# Editing an antibody against a DUF5615 domain-containing protein

The target was a DUF5615 domain-containing protein from Haloferacales: MFGEFTEDAELLAWCGEHGVALMTNNARDFEELHREIDHAGLLLYYDQNRPDEDPEGLARVVDEVFTQYGATDIENEVVDLDEWYDWLHG

The starting antibody Fv, numbered sequentially along each chain, was: VH: QVQLVQSGAEVKKPGASVKVSCKAFGYTSNGHVTHWVRQAPGQGLEWVGWIIPLPGLTKYAQKFQGRVTMTRDTSISTAYMELSRLRSDDTAVYYCARREYDEDTTPRMVWGQGTMVTVSS VL: DIQMTQSPSSVSASVGDRVTIACRASQDISNLLNWYQQRPGKAPQLLIYAASNLASGVPSRFSGSGSGTDFTLTINSLQPEDFATYYCQQHFSDPYTFGGGTKLEIK

Predicted structure:
């Protein structure tokens, strides 16, 4: 199958090759790619307004994810940032 | 479509422990929290706690702290809840649940079928 | 713990009616309030999240409103499948407590 996943797949693979975690709100497409491509960590958020409404809170969540995982433990993992938000908030 | 299938009903004596399993079928990511909720016969819903499968972080309701342990085995897509030092008022149906998202990123919850735990002398 | 008080505890209504169910929190929980439907013998299902947003697949006859301490669930044009028990749940702070439930019965 060719088409729209080629660009996303290339981005995720590039991130993996360079040891860079990818943060995105394009959760559906990247969850599918996660099952097929090795990567350096995939941080998904589903609430589209999160970066605009609470950028400091989002930054704290991302910091906490890396504190809990460590850099190498997050490889090939998917992290739901909205649920981590809930964890930190309560 | 994700399904959660729980282990079967248990009958236990006071003071014993029970471990309930919750296996996911279909695609799920390890980033989705597993919630545990119980319901005593004829009563309302009570939150027990949750586990973030990776890296295995947990939160428990204070009344269960020290008696409940939530764990997971991500290699077989299974979450566990163990409750120790059982008492008769722990008799309940225990549910696991996960948040899921549709193609428009709208959430829903997927629930296991429930596991009846009966504690009697 | 945050206490969640639902009213009424039960209501009888006919198909086609409009029903309103109330939920009150013991402290300000912002909009961090879910509504669930539970049919007899079944697991609960999420109806409303964040006080007013419909969960995936929920019919538009369901609506939620409120913030702070006072919340409502409204069902317009009641259908036979809506006869169930309804629970609110706060997720502002653990333990994420539920209301006592409202049983909706056929008149």
């Amino acid at each position: 199958m060719f088409g729209e996943f080629t660009e996303d797949a290339e981005l995720l693979a590039w991130c993996g090759e360079h040891g860079v975690a990818l943060m995105t709100n394009n959760a559906r497409d990247f969850e599918e790619l996660h099952r097929e491509i090795d990567h350096a960590g995939l941080l998904l958020y589903y609430d589209q307004n999160r970066p605009d409404e609470d950028p400091e809170g989002l930054a704290r969540v991302v910091d906490e994810v890396f504190t809990q995982y460590g850099a190498t433990d997050i490889e090939n993992e998917v992290v739901d940032l909205d649920e981590w938000y809930d964890w930190l908030h309560g | 479509q994700v399904q959660l299938v729980q282990s079967g009903a248990e009958v236990k004596k006071p003071g014993a422990s029970v471990k309930v399993s919750c296996k996911a079928f279909g695609y799920t990511s390890n980033g989705h929290v597993t919630h545990w909720v119980r319901q005593a016969p004829g009563q309302g819903l009570e939150w027990v706690g949750w586990i973030i499968p990776l890296p295995g972080l947990t939160k428990y309701a204070q009344k269960f702290q020290g008696r409940v342990t939530m764990t997971r085995d991500t290699s077989i897509s299974t979450a566990y809840m163990e409750l120790s030092r059982l008492r008769s008022d722990d008799t309940a149906v225990y549910y696991c649940a996960r948040r899921e998202y549709d193609e428009d990123t709208t959430p829903r919850m997927v629930w296991g079928q429930g596991t009846m735990v009966t504690v009697s002398s | 713990d945050i206490q969640m008080t639902q009213s009424p505890s039960s209501v009888s209504a006919s198909v086609g009616d409009r029903v309103t169910i109330a939920c009150r929190a013991s402290q300000d929980i912002s909009n961090l309030l879910n509504w669930y439907q539970q049919r007899p013998g079944k697991a609960p299902q999420l109806l409303i999240y964040a006080a007013s947003n419909l969960a995936s697949g929920v019919p538009s006859r369901f609506s939620g409103s409120g913030s702070g301490t006072d919340f409502t669930l409204t069902i317009n044009s009641l259908q036979p499948e809506d006869f169930a028990t309804y629970y609110c749940q706060q997720h502002f702070s653990d333990p994420y407590t539920f209301g006592g439930g409202t049983k909706l019965e056929i008149k």

All structures and effects on binding were computed, and none was tested experimentally.

## Heavy CDR1 and CDR2

Carrying heavy Tyr27Ser, the modeled complex appeared as stable as the start, which remained the baseline. Serine gave up the ring's packing against target Glu31 and Arg35, suggesting that it contributed little.

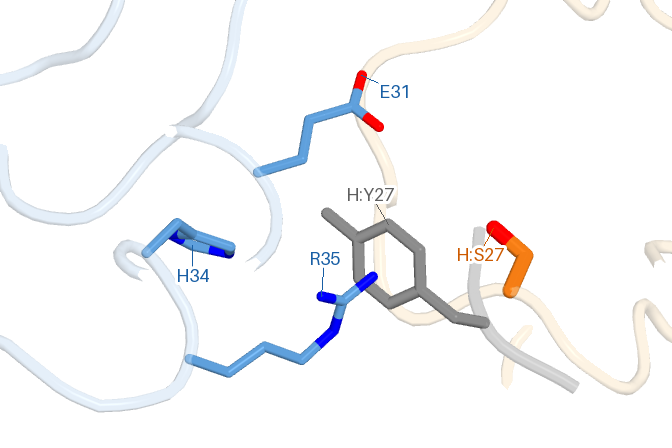
Heavy Tyr27Ser, old side chain gray and new orange, with target Glu31, His34 and Arg35 in blue. These views use one predicted model apiece and draw its polar contacts as dashes; the description keeps to bonds found in a majority of the models.

Predicted binding with heavy Tyr27Phe and Val33Ala improved, and this variant became the baseline. Heavy Phe27 made no lasting contact, while Ala33 kept the backbone hydrogen bond to target Glu83 without valine's packing. Light His91 and Asp94 gained contacts with target Asp86 and Gly90, respectively, but neither edit could be credited alone.

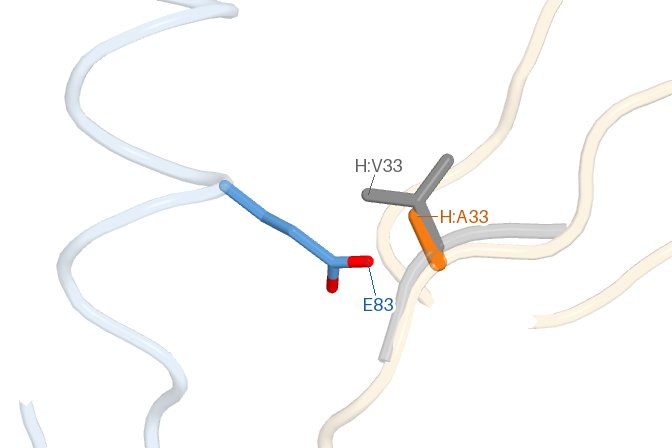
Heavy Val33Ala with target Glu83.

The heavy His32Tyr and Leu57Met variant showed reduced predicted binding. Methionine kept leucine's partners, whereas tyrosine traded histidine's hydrogen bond to target Asp80 for one to target Tyr46. That trade may have been costly, though the edits were not separated.

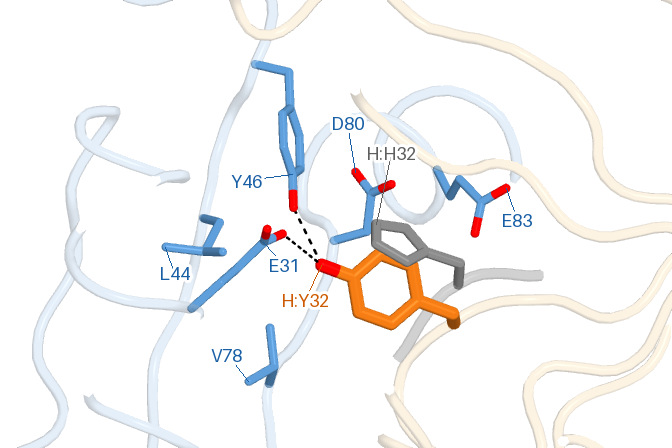
Heavy His32Tyr with target Glu31, Tyr46, Val78 and Asp80.

With heavy Leu57Val, the antibody was expected to grip the target about the same. Valine still lay against target Gln68, Trp84 and Trp87, so a shorter hydrophobic side chain seemed sufficient. The baseline kept leucine.

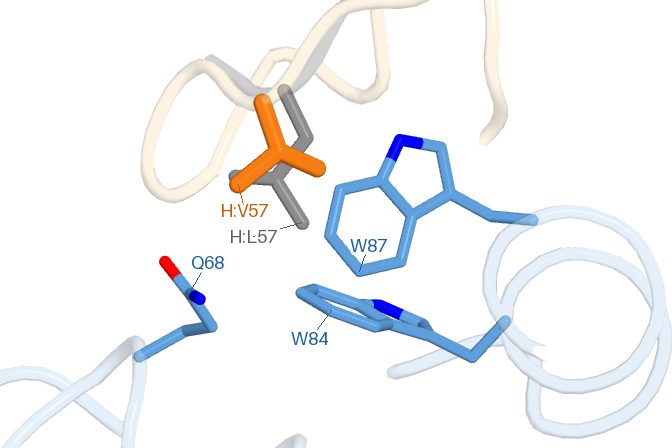
Heavy Leu57Val with target Gln68, Trp84 and Trp87.

## The heavy loops and light CDR3

Carrying heavy Ser29Ile and light Phe92Arg, the modeled complex appeared as stable as the baseline, and neither edit was kept. Isoleucine replaced a hydrogen bond to target Glu31 with packing, perhaps an even exchange. Light position 92 only grazed target Gly90 with either side chain.

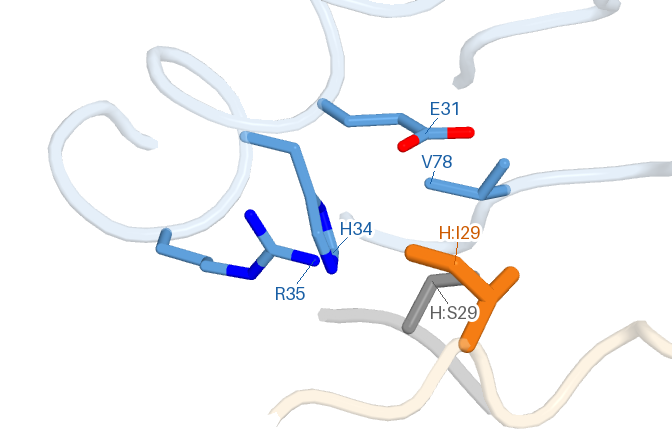
Heavy Ser29Ile with target Glu31, His34, Arg35 and Val78.

Predicted binding with heavy Leu54Ile and Arg99Gly worsened sharply. In the baseline, heavy Leu54 rested against target Tyr69 and Glu77, and heavy Arg99 brushed target Asp82, Glu83 and Asp86. Removing a positive charge near these acids may have hurt, but the variant could not be placed reliably, leaving the cause unresolved.

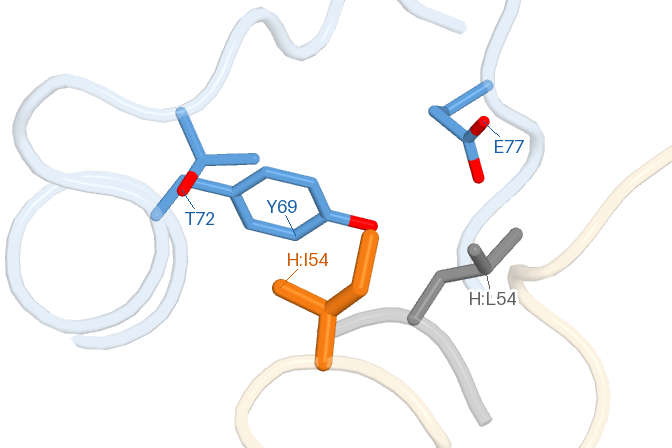
Heavy Leu54Ile with target Tyr69, Thr72 and Glu77.

The heavy Thr28Ile variant showed essentially unchanged predicted binding and was not kept. Isoleucine retained contact with target Arg35 and added target Glu31. Extra hydrophobic surface apparently offered little against these charged residues.

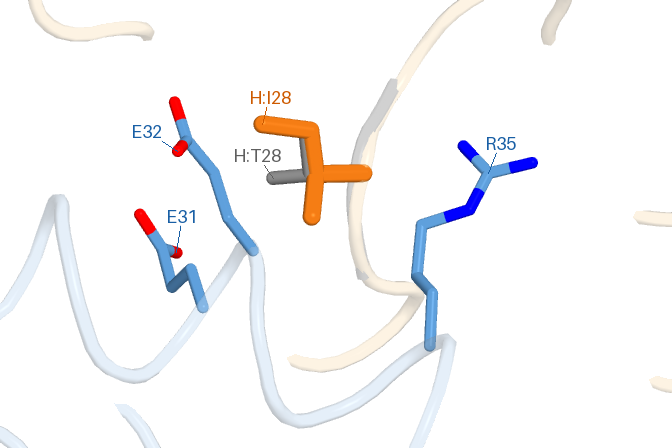
Heavy Thr28Ile with target Glu31, Glu32 and Arg35.

With heavy Lys59Asn and Tyr101Trp, the antibody was expected to grip about as well, and the baseline stood. Asparagine lost lysine's hydrogen bond to the backbone of target Trp87, while the larger ring reached target Asp82 as well as Tyr46. The edits may have offset each other, or both mattered little.

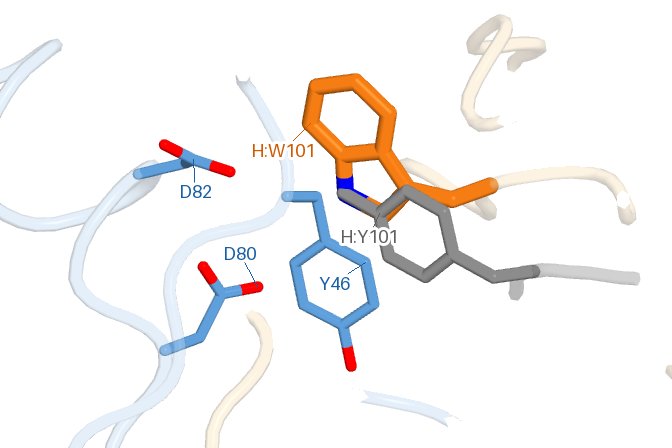
Heavy Tyr101Trp with target Tyr46, Asp80 and Asp82.

Carrying heavy Leu57Asp and Tyr101Phe, the modeled complex appeared less stable than the baseline. Phenylalanine still met target Tyr46, but aspartate lost target Gln68 and Trp84, retaining only Trp87. Since valine had been tolerated there, a charge beside the target's tryptophans was the likelier problem.

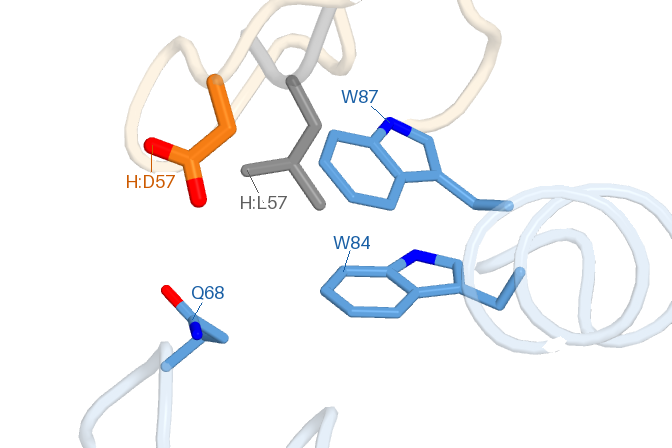
Heavy Leu57Asp with target Gln68, Trp84 and Trp87.

## Around the target strand from Glu77 to Asp80

Predicted binding with heavy Gly31His and Leu54Lys improved, and both edits entered the baseline. Where glycine had hardly reached the target, histidine packed against its Glu31, Val78 and Asp80 and hydrogen-bonded to its Tyr46. Lysine preserved the backbone hydrogen bond to target Tyr69 and added a salt bridge with target Glu77. Filling space, pairing charges or both could explain the gain.

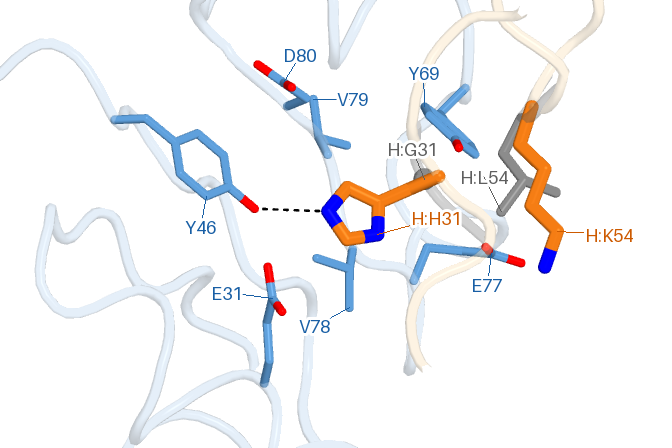
Heavy Gly31His and Leu54Lys with target Glu31, Tyr46, Tyr69 and Glu77 through Asp80.

The heavy Lys54Arg and Tyr101Trp variant showed reduced predicted binding. Arginine kept the salt bridge with target Glu77 but lost the packing there and the backbone bond to target Tyr69. Tryptophan still met target Tyr46. This suggested that fit mattered alongside charge at heavy position 54, although arginine was not tried alone.

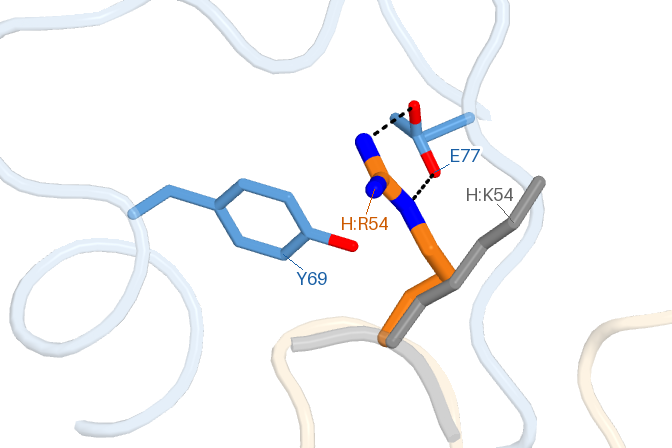
Heavy Lys54Arg with target Tyr69 and Glu77.

## The target's C-terminal helix and tail

With heavy Ile52Asn and Lys59Ile, the antibody was expected to grip far worse. Polar asparagine largely gave up the packing against target Trp84 and Trp87, and heavy Ile59 could not reproduce lysine's hydrogen bonds to the target backbone at Trp87 and Gly90. An earlier variant had tolerated losing that lysine, which pointed tentatively to heavy Ile52Asn.

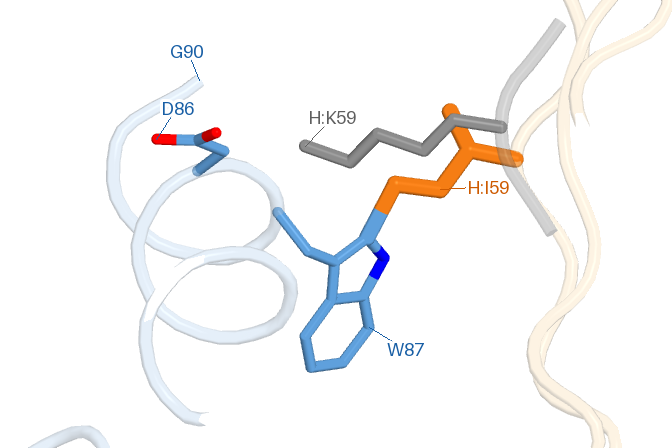
Heavy Lys59Ile with target Asp86, Trp87 and Gly90.

Predicted binding with light Ser93Glu and Asp94Ile held, and the baseline stayed. Both positions had only skimmed target Gly90; now glutamate packed against it and isoleucine bonded to it backbone to backbone. Heavy Lys59 and light Tyr96 lost hydrogen bonds, possibly canceling any benefit.

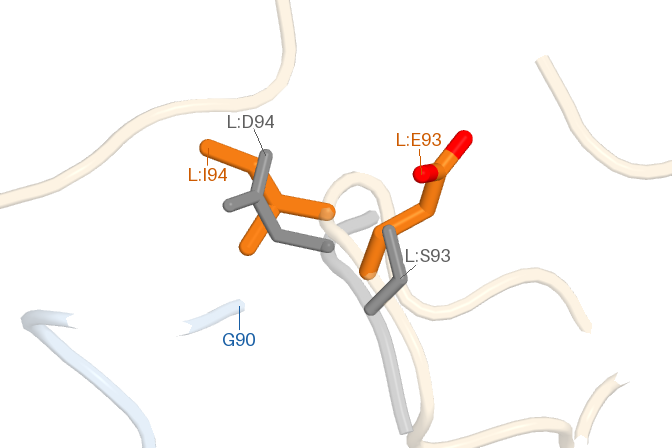
Light Ser93Glu and Asp94Ile with target Gly90.

Carrying heavy Ala33Lys and Tyr101Trp, the modeled complex appeared far less stable than the baseline. Alanine's backbone had bonded to target Glu83, and tyrosine had leaned on target Tyr46. No dependable arrangement emerged to explain the drop, though lysine's charge may have been unwelcome near the target's tryptophans.

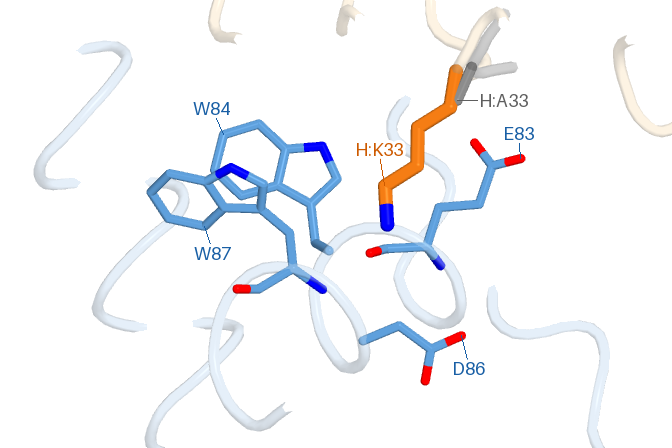
Heavy Ala33Lys, laid onto the baseline's pose, with target Glu83, Trp84, Asp86 and Trp87.

Predicted binding with heavy Ala33Phe improved, making this variant the baseline. Phenylalanine kept the backbone hydrogen bond to target Glu83 and added packing against target Glu83, Trp84, Trp87 and Leu88. Here the gain belonged to a single edit, probably because the ring filled hydrophobic space that alanine left open. Bulk alone was therefore unlikely to explain the lysine result.

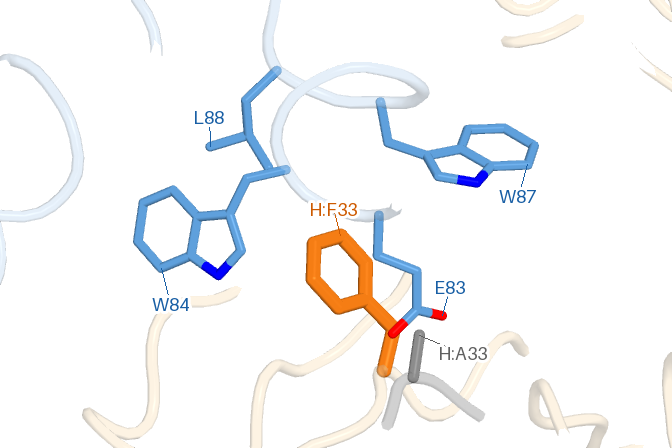
Heavy Ala33Phe with target Glu83, Trp84, Trp87 and Leu88.

## Heavy CDR2 and the CDR1 loops

The heavy Lys54His and Pro55Asn variant showed greatly reduced predicted binding. Histidine exchanged the salt bridge with target Glu77 for a hydrogen bond and lost the backbone bond to target Tyr69. Asparagine bonded to that tyrosine, but the antibody shifted on the target. Losing lysine's charge and proline's rigidity may both have contributed.

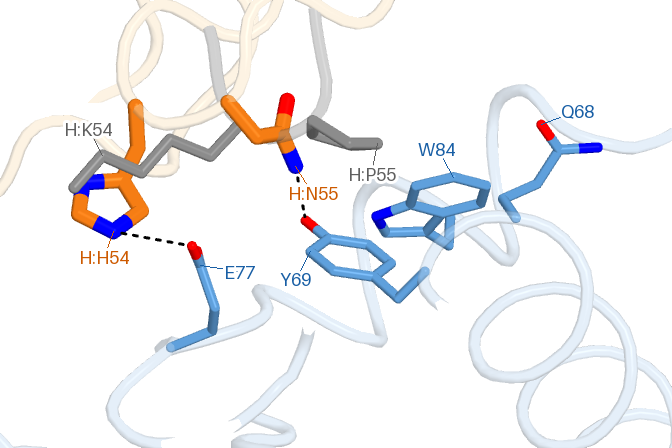
Heavy Lys54His and Pro55Asn with target Gln68, Tyr69, Glu77 and Trp84.

With heavy His31Gly and Ile52Val, the antibody was expected to grip worse. Glycine surrendered histidine's packing along target Val78, Val79 and Asp80, whereas valine kept target Trp84 and also reached Trp87. This supported a role for heavy His31 without isolating it.

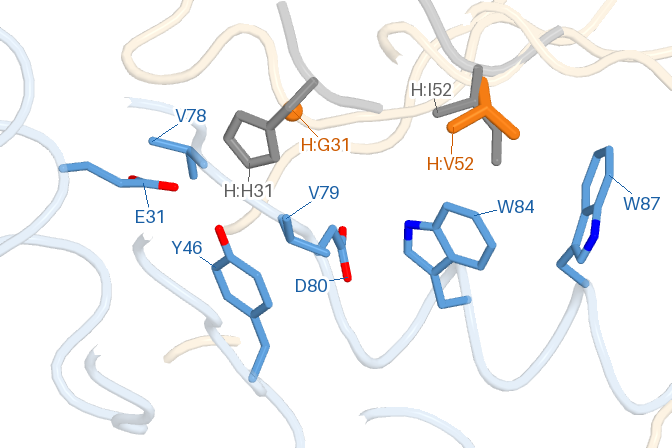
Heavy His31Gly and Ile52Val with target Val78, Val79, Asp80, Trp84 and Trp87.

Carrying heavy Pro55Leu and light Leu32Asp, the modeled complex appeared less stable than the baseline. Heavy Leu55 reached target Trp84 in addition to Tyr69, but light Asp32 lost the packing against target His89. Either that loss or a loop loosened by removing proline could have outweighed the added contact.

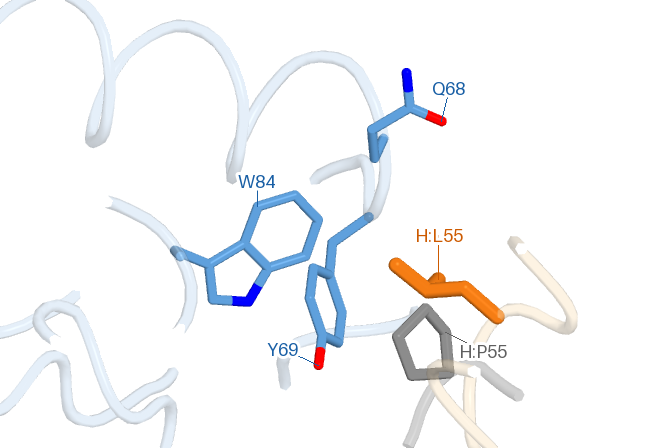
Heavy Pro55Leu with target Gln68, Tyr69 and Trp84.

## The whole interface

The best design carried heavy Tyr27Phe, Gly31His, Val33Phe and Leu54Lys relative to the start. It was predicted to bind far better, with moderate confidence in its modeled interface.

Its sequence was: VH: QVQLVQSGAEVKKPGASVKVSCKAFGFTSNHHFTHWVRQAPGQGLEWVGWIIPKPGLTKYAQKFQGRVTMTRDTSISTAYMELSRLRSDDTAVYYCARREYDEDTTPRMVWGQGTMVTVSS VL: DIQMTQSPSSVSASVGDRVTIACRASQDISNLLNWYQQRPGKAPQLLIYAASNLASGVPSRFSGSGSGTDFTLTINSLQPEDFATYYCQQHFSDPYTFGGGTKLEIK

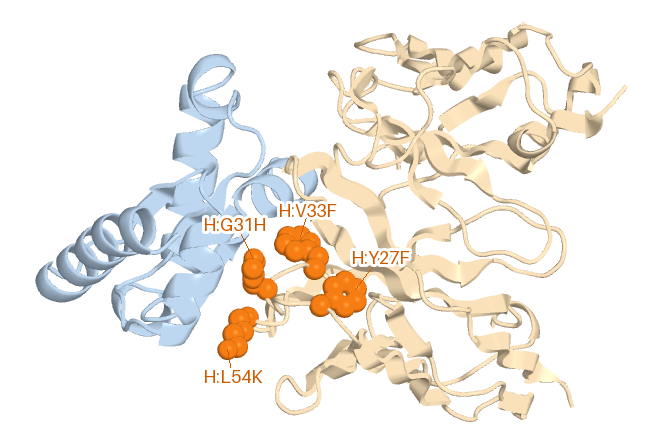
The final complex, target pale blue and antibody pale orange, with side chains that differ from the start as orange spheres.

The predictions favored hydrophobic cover for target Trp84, Trp87 and Leu88, supplied by an aromatic ring at heavy position 33 alongside heavy Trp50 and Ile52, with leucine or valine nearby at heavy position 57. Along the target strand, they favored heavy Lys54 pairing with target Glu77, heavy His31 lying across target Val78 to Asp80, and heavy His32 hydrogen-bonding to target Asp80. They also favored keeping heavy Pro55 against target Tyr69, heavy Arg99 paired with target Asp86, and light Leu32 against target His89.

Heavy positions 27 to 29 and light positions 92 to 94 seemed tolerant. The changes to avoid, inferred from paired edits, were charged or polar side chains at heavy positions 33, 52 and 57, glycine at heavy positions 31 and 99, and replacement of heavy Lys54, even by arginine.